A tryptophan side chain, projecting from a β-strand, was the landmark of the binding site on this bacterial BrnT family toxin. The site also took in neighboring strands, loops and short stretches of helix, and the ligand designed for it was a 90-residue helical minibinder.

Target sequence: MLIRFEWDEAKSQSNQRKHGVSFEEACQVFRDPLHVSVQDRIEGSEQRWQTLGLVQDRPLLLVAHTLRDQEGTEIVRIISARKATPIERRRYEQENG

Starting binder: NLIDLGELSLLATRAFARLIDEAAKSGLSDEEARRRIREALREMYRKFSEAGEEGERIFYRLMSTFRNVARNHGLEEIFEEVAEEFRRAQ

Co-folded model of the target and the binder:
Amino acid sequence: MLIRFEWDEAKSQSNQRKHGVSFEEACQVFRDPLHVSVQDRIEGSEQRWQTLGLVQDRPLLLVAHTLRDQEGTEIVRIISARKATPIERRRYEQENG
Amino acid sequence: NLIDLGELSLLATRAFARLIDEAAKSGLSDEEARRRIREALREMYRKFSEAGEEGERIFYRLMSTFRNVARNHGLEEIFEEVAEEFRRAQ
């Protein structure tokens, strides 16, 4: 039961400049035991997820990512990350409330 | 030694998503789909319960995510039947 994170480092740096969040920080949302995930509707073969989670000393984050299994390891590929909107924050609170 | 509940939630969510995707694609009867979902929920509950009341609370919160996954695959009604059955049994 192993979990590994991967991302494009150039995209992590761009995300930091645009949104103030690196992907290294973004992956910490999965340490929030109360993270809330939604799977996007399935069109074709790609499955994407959006996960809301708290990271220490940061506002609530919304992380877009994929999930896949590779040889018994769960691979989380980070696509983008940003601060949650007020509506997304209320969803997190309602699910955990 | 401590269970990371965030990681456990991620793994459980992925396992459930895989189960539902396979059930939808394999053309299982409703009875077979219910049985597999029930077994998965029971196993996940057991794992989360090892972390006490906090783990149990998180398990029941995950039901919302599981419903979303089931709905995306056309299995929401079957999931809700099993989930309601499960809540009463626990």

All structures and binding changes described here came from computational prediction, not from the laboratory. In the starting model, the binder's first helix lay against target Ile3, Phe30, Trp49 and Leu67, while its third followed the strand from target Ser37 to Gln39. Each mutant was compared with the parent sequence, the best design up to that point.

## Mutant 1: position 61

Arg61Gln was expected to weaken binding. On the third helix, both arginine and glutamine rested against target Asn96, so the contacts did not explain the loss. The longer, positively charged arginine may have better suited the nearby target Glu95.

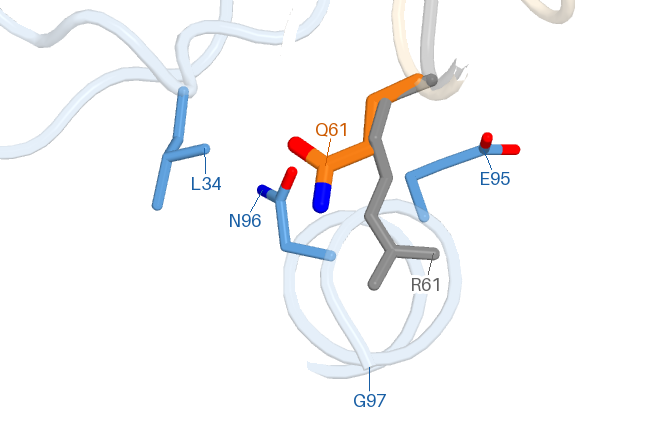
Arg61Gln near target Leu34, Glu95 and Asn96, with the old side chain gray, the new one orange and target residues blue. The close-ups each come from a single predicted structure, whose polar contacts are dashed; the text goes by what most predictions agree on, which may be fewer bonds.

## Mutant 2: positions 3, 6 and 54

For Ile3Asp, Gly6Ala and Glu54Phe together, the prediction was better binding. Neither Ile3 nor Glu54 had touched the target consistently, but Asp3 formed a salt bridge with target Arg31, and Phe54 lay against target Pro33 and Leu34. Ala6 exchanged glycine's backbone hydrogen bond to target His35 for contact with Arg31 and Pro33. Charge pairing and nonpolar burial could both have helped. This mutant became the parent sequence.

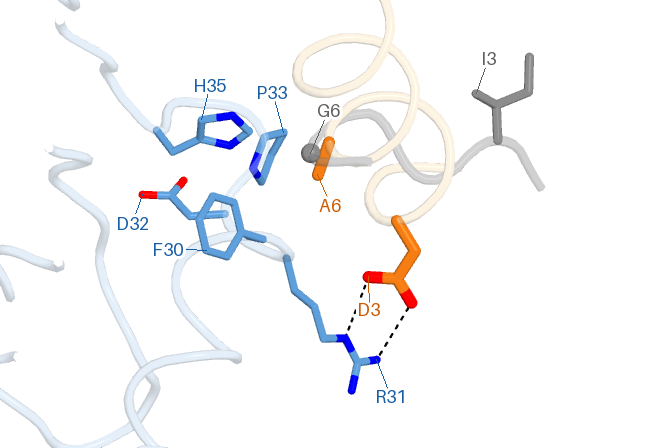
Gly6Ala and Ile3Asp beside target Arg31, Pro33 and His35.

## Mutant 3: positions 6, 35 and 47

The Ala6Gly, Arg35Glu, Lys47Gln mutant and its parent were predicted to bind about equally. Gly6 recovered its hydrogen bond to target His35, while the other substitutions, on the second helix, made no lasting target contact. Ala6 therefore seemed dispensable to the previous gain, although the unchanged parent retained it.

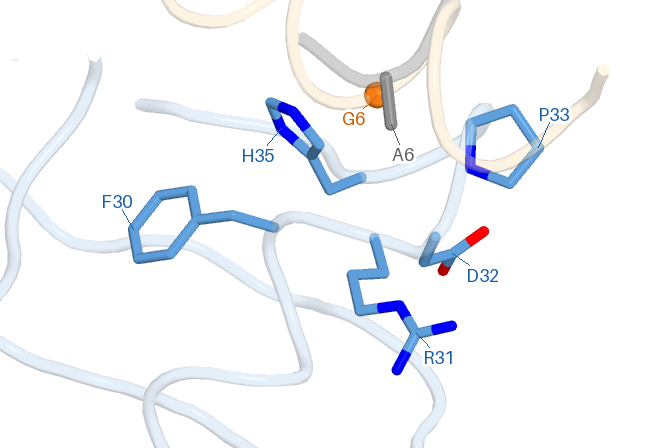
Ala6Gly beside target Arg31, Pro33 and His35.

## Mutant 4: position 73

The binder was changed by His73Tyr, and the computed result was impaired binding. At the end of the third helix, tyrosine preserved histidine's contact with target Ile42 and added a hydrogen bond to target Gln47. An extra hydrogen bond need not pay, since both partners must first give up water.

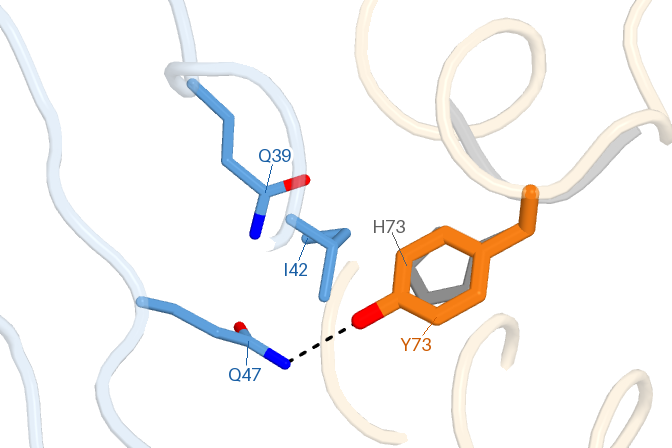
His73Tyr near target Gln39, Ile42 and Gln47.

## Mutant 5: positions 38 and 73

In this binder, Arg38Tyr with His73Tyr did not appreciably alter predicted binding. Position 38 stayed away from the interface, and Tyr73 again met target Ile42, now without the bond to Gln47. The contacts left the difference from mutant 4 unexplained, but neither mutant gave reason to replace the histidine.

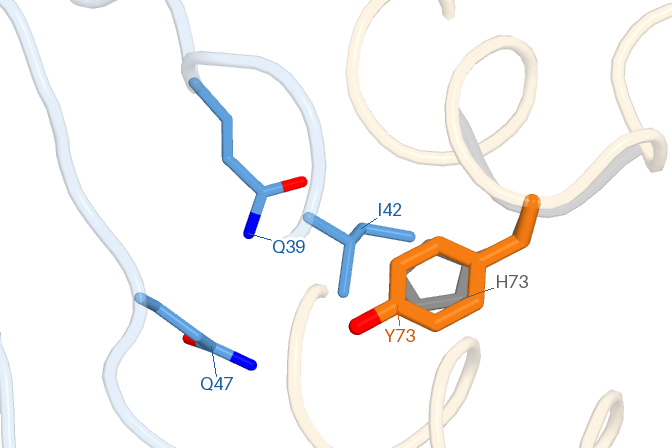
His73Tyr in the double mutant, near target Gln39, Ile42 and Gln47.

## Mutant 6: positions 61 and 72

Arg61His with Asn72Trp was expected to weaken binding greatly, and no reliable complex emerged. In the parent, Arg61 had hydrogen-bonded to the backbone of target Leu34 and His35, and Asn72 to that of Gln39 and Asp40. Histidine lacked arginine's reach and tryptophan lacked asparagine's compact amide, so either substitution could have been responsible.

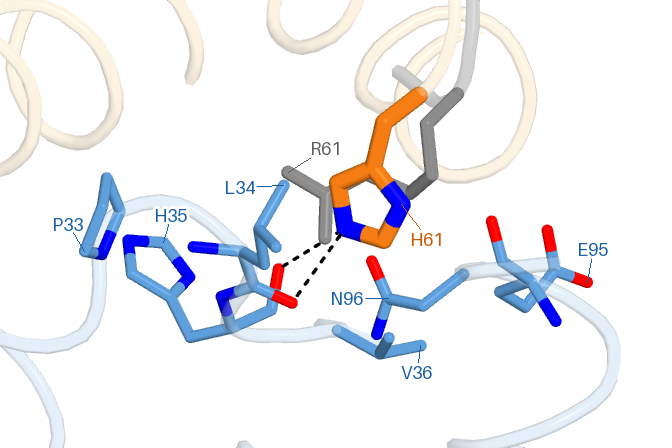
Arg61His near target Leu34, His35, Val36 and Glu95.

## Mutant 7: positions 2 and 6

The forecast for Leu2Glu with Ala6Ile was worse binding. Leu2 had covered target Pro33, which glutamate only grazed. The larger Ile6 reached target Phe30 as well as Arg31 and Pro33, but binder Leu11 lost contact with target Ile3 and Glu74. Either lost nonpolar cover or a slight displacement of the first helix might have accounted for the decline.

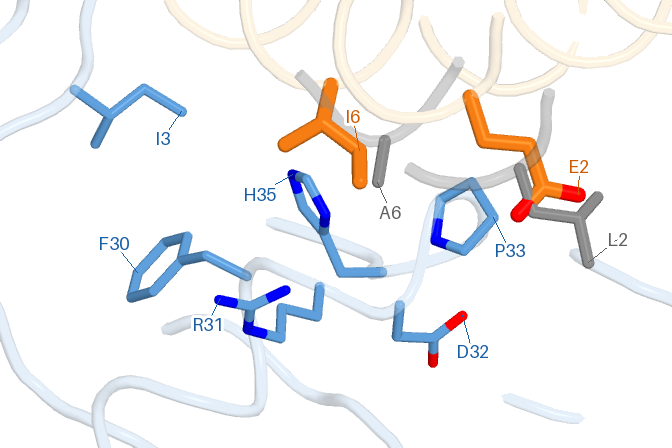
Ala6Ile and Leu2Glu near target Phe30, Arg31 and Pro33.

## Mutant 8: positions 9 and 21

Set against the parent, the Ser9Ala, Asp21Glu mutant was predicted to bind more tightly. Position 9 only brushed target Pro33 and His35, before and after. Asp21 had lacked a stable partner, whereas glutamate, one methylene longer, hydrogen-bonded to target Gln39 and Gln47. Added reach was the likelier explanation, although alanine may also have stabilized the first helix. Both substitutions entered the parent sequence.

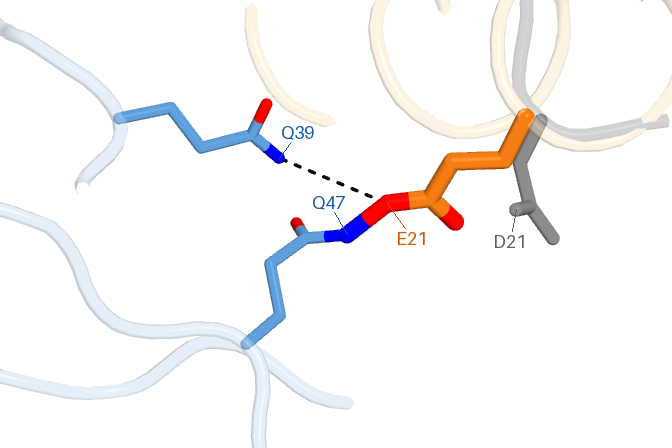
Asp21Glu beside target Gln39 and Gln47.

## Mutant 9: position 57

Arg57Leu had no net effect on modelled binding and was not retained. Both side chains leaned on target Leu34 from the third helix, suggesting that arginine's hydrocarbon stem served as well as leucine.

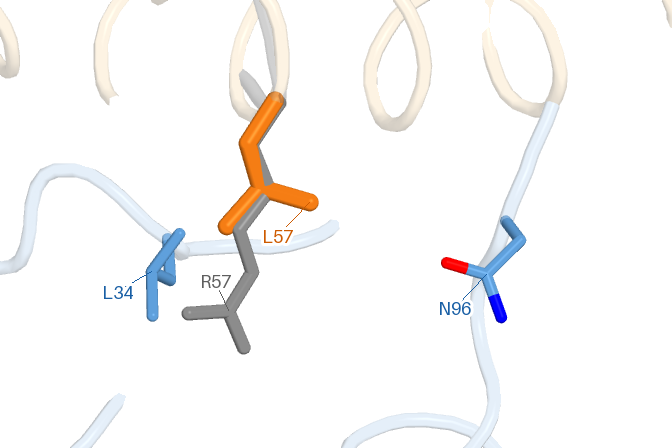
Arg57Leu beside target Leu34 and Asn96.

## Mutant 10: positions 2, 6 and 14

Together, Leu2Ile, Ala6Arg and Arg14Tyr sharply reduced predicted binding. Ile2 scarcely reached target Pro33. Arg6 hydrogen-bonded to the backbone of target Arg31 but brought like charges close together. Tyr14 gave up a salt bridge to target Glu74 and spread onto Trp49 and Val76, while binder Leu10 lost target Leu67. Repulsion and crowding were both plausible causes.

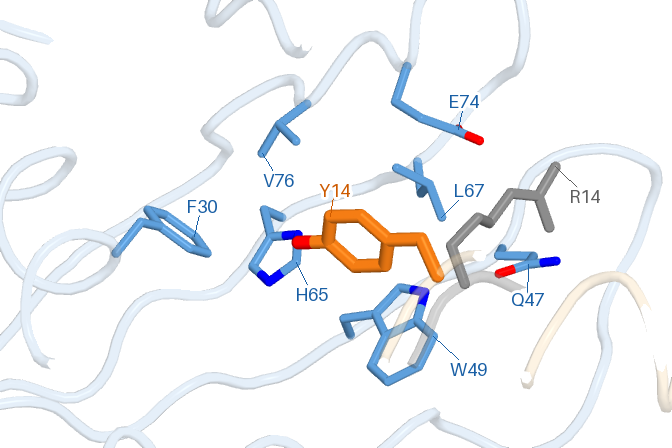
Arg14Tyr among target Trp49, Leu67, Glu74 and Val76.

## Mutant 11: position 14

Arg14Phe was expected to leave binding about as it was. The ring sat against target Leu67, Arg68 and Glu74, although binder Leu10 again lost Leu67. Arginine's salt bridge to Glu74 was evidently replaceable, and its removal alone was unlikely to explain mutant 10. The parent was kept.

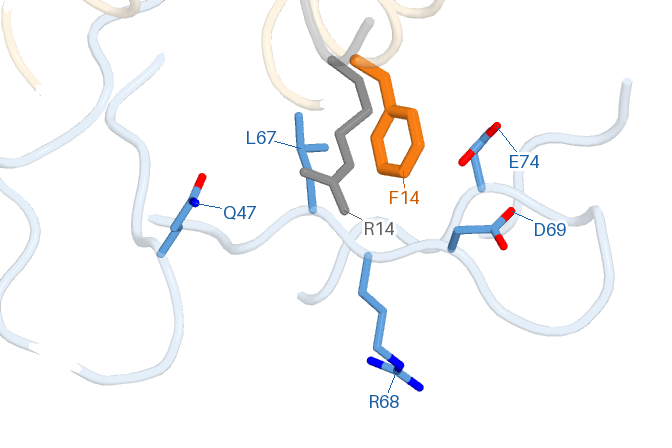
Arg14Phe beside target Leu67, Arg68 and Glu74.

## Mutant 12: positions 5, 68 and 87

For Leu5Asn, Asn68Arg and Arg87Asn, the prediction was far worse binding. Position 5 remained marginal and position 87 made no lasting target contact. Asn68 had touched target Val38 and hydrogen-bonded to the Gln39 backbone. Arginine instead bonded to the target Ser37 backbone and paired with Glu95, while binder Thr65 lost its own bond to Ser37. The new salt bridge probably could not repay this disruption along the strand.

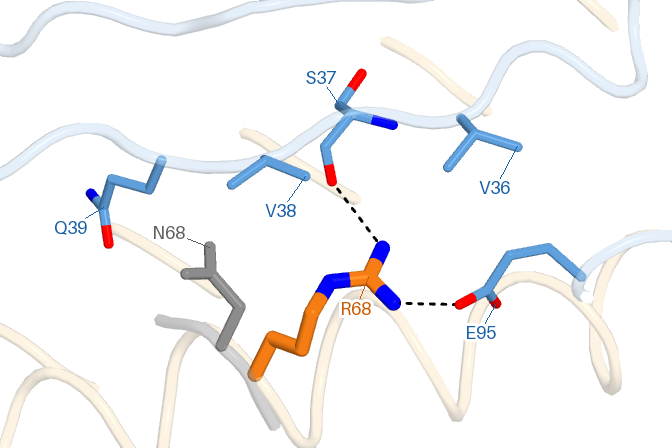
Asn68Arg near target Ser37, Val38, Gln39 and Glu95.

## Mutant 13: positions 65 and 69

Compared with its parent, the Thr65Ala, Val69Ile mutant was computed to bind much more weakly. Alanine, lacking a hydroxyl, lost threonine's hydrogen bond to the target Ser37 backbone and most of its contact there. Ile69 kept valine's contact with target Trp49 but not with Gln39. The missing hydroxyl was a likely cause, though isoleucine's extra bulk could not be excluded.

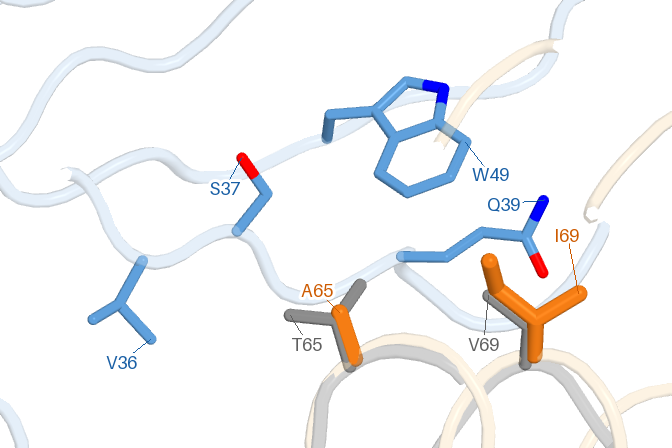
Val69Ile and Thr65Ala near target Ser37, Gln39 and Trp49.

## Mutant 14: position 14

The binder was changed by Arg14Ala, and enhanced binding followed in the prediction. Alanine still touched target Glu74 but surrendered the salt bridge and the contact with Leu67. One helical turn away, binder Arg18 gained contact with target Asp69 and paired with Glu74. A small residue may have let the helix settle, with Arg18 sufficing to balance the charge. This mutant became the parent sequence.

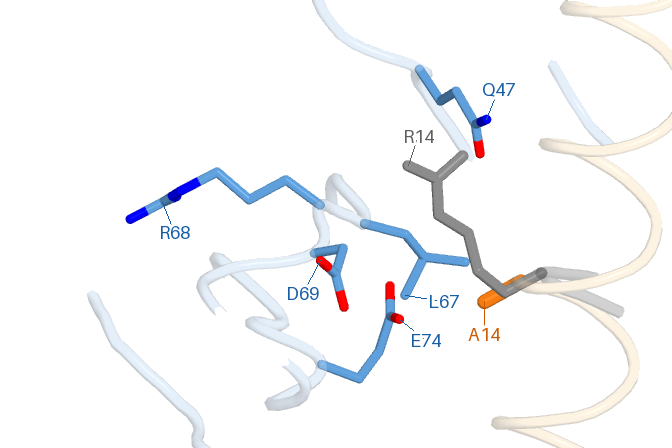
Arg14Ala beside target Leu67, Asp69 and Glu74.

## Mutant 15: positions 17, 61 and 73

In combination, Ala17Val, Arg61Tyr and His73Arg severely reduced predicted binding, leaving no trustworthy pose. Ala17 had fitted against target Trp49, Arg61 against Val36 and Glu95, and His73 against Ile42 while hydrogen-bonding to Gln39. Blame could not be apportioned, but every mutant lacking Arg61 had now fared worse than its parent.

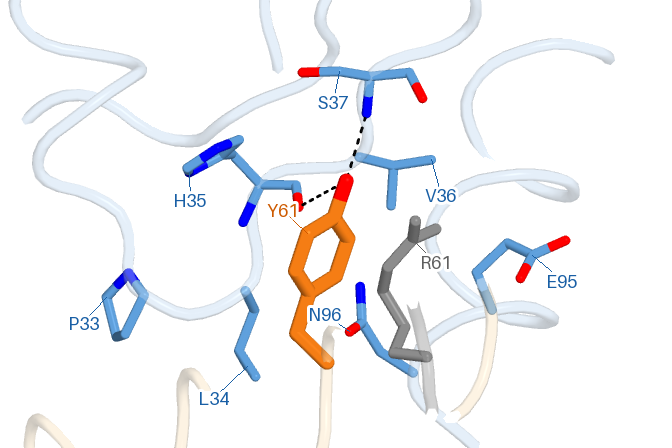
Arg61Tyr near target Leu34, Val36 and Glu95.

## Mutant 16: positions 5, 10 and 54

Leu5Ala, Leu10Glu and Phe54Met were expected to weaken binding drastically, and the binder could not be placed with confidence. Leu5 had been peripheral, whereas Phe54 had covered target Pro33 and Leu34, and Leu10 had nestled among target Ile3, Phe30 and Leu67. Burying a carboxylate in that nonpolar patch was the most probable cause, though it was not tested alone.

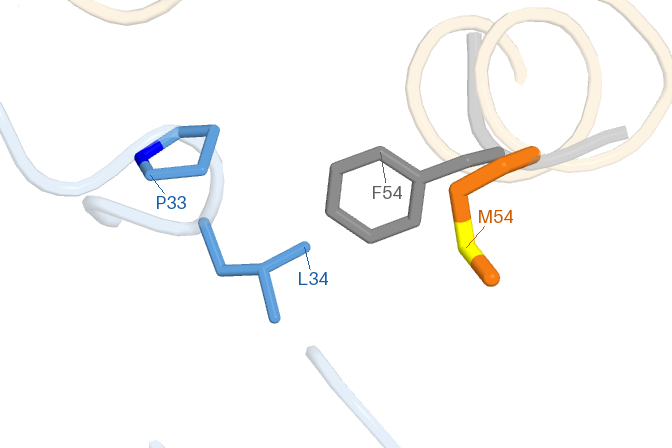
Phe54Met, laid onto the parent's pose, beside target Pro33 and Leu34.

## The final design and its site

Mutant 14 was the best design overall, carrying Ile3Asp, Gly6Ala, Ser9Ala, Arg14Ala, Asp21Glu and Glu54Phe. Its interface was modelled with confidence, and its predicted binding far exceeded that of the starting binder.

Final binder: NLDDLAELALLATAAFARLIEEAAKSGLSDEEARRRIREALREMYRKFSEAGEFGERIFYRLMSTFRNVARNHGLEEIFEEVAEEFRRAQ

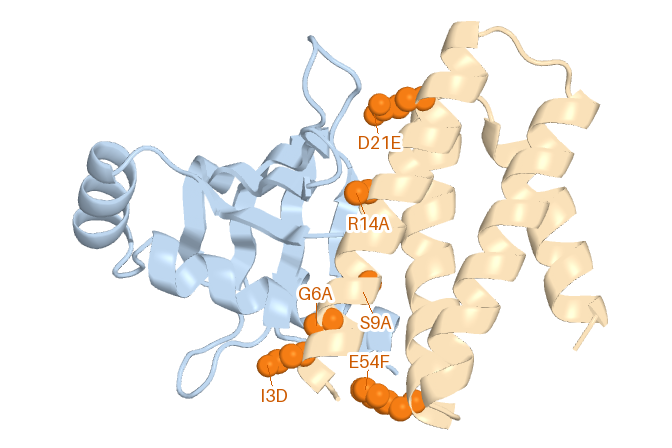
The final complex, with the target pale blue, the binder pale orange and side chains that differ from the start as orange spheres.

The predictions favored nonpolar binder residues over the target's hydrophobic patches: Leu10 and Leu11 around target Ile3, Leu2, Phe54 and Ile58 around Pro33, and the compact Thr13, Ala17 and Val69 against Trp49. Along the target strand and loop from Ser37 to Asp40, they favored short hydrogen-bonding side chains, namely binder Thr65, Asn68 and Asn72. At the margins, the preferred designs paired binder Asp3 with target Arg31, Arg18 with Glu74, and Glu21 with Gln47.

Single substitutions gave the clearest guidance, supporting alanine at binder position 14, arginine at 61 and, less firmly, histidine at 73, while 57 accepted arginine or leucine. Combined substitutions argued more tentatively against charge at position 2 or 10, bulk or positive charge at 6, and sacrificing hydrogen bonds to the target backbone for large side chains or a new salt bridge.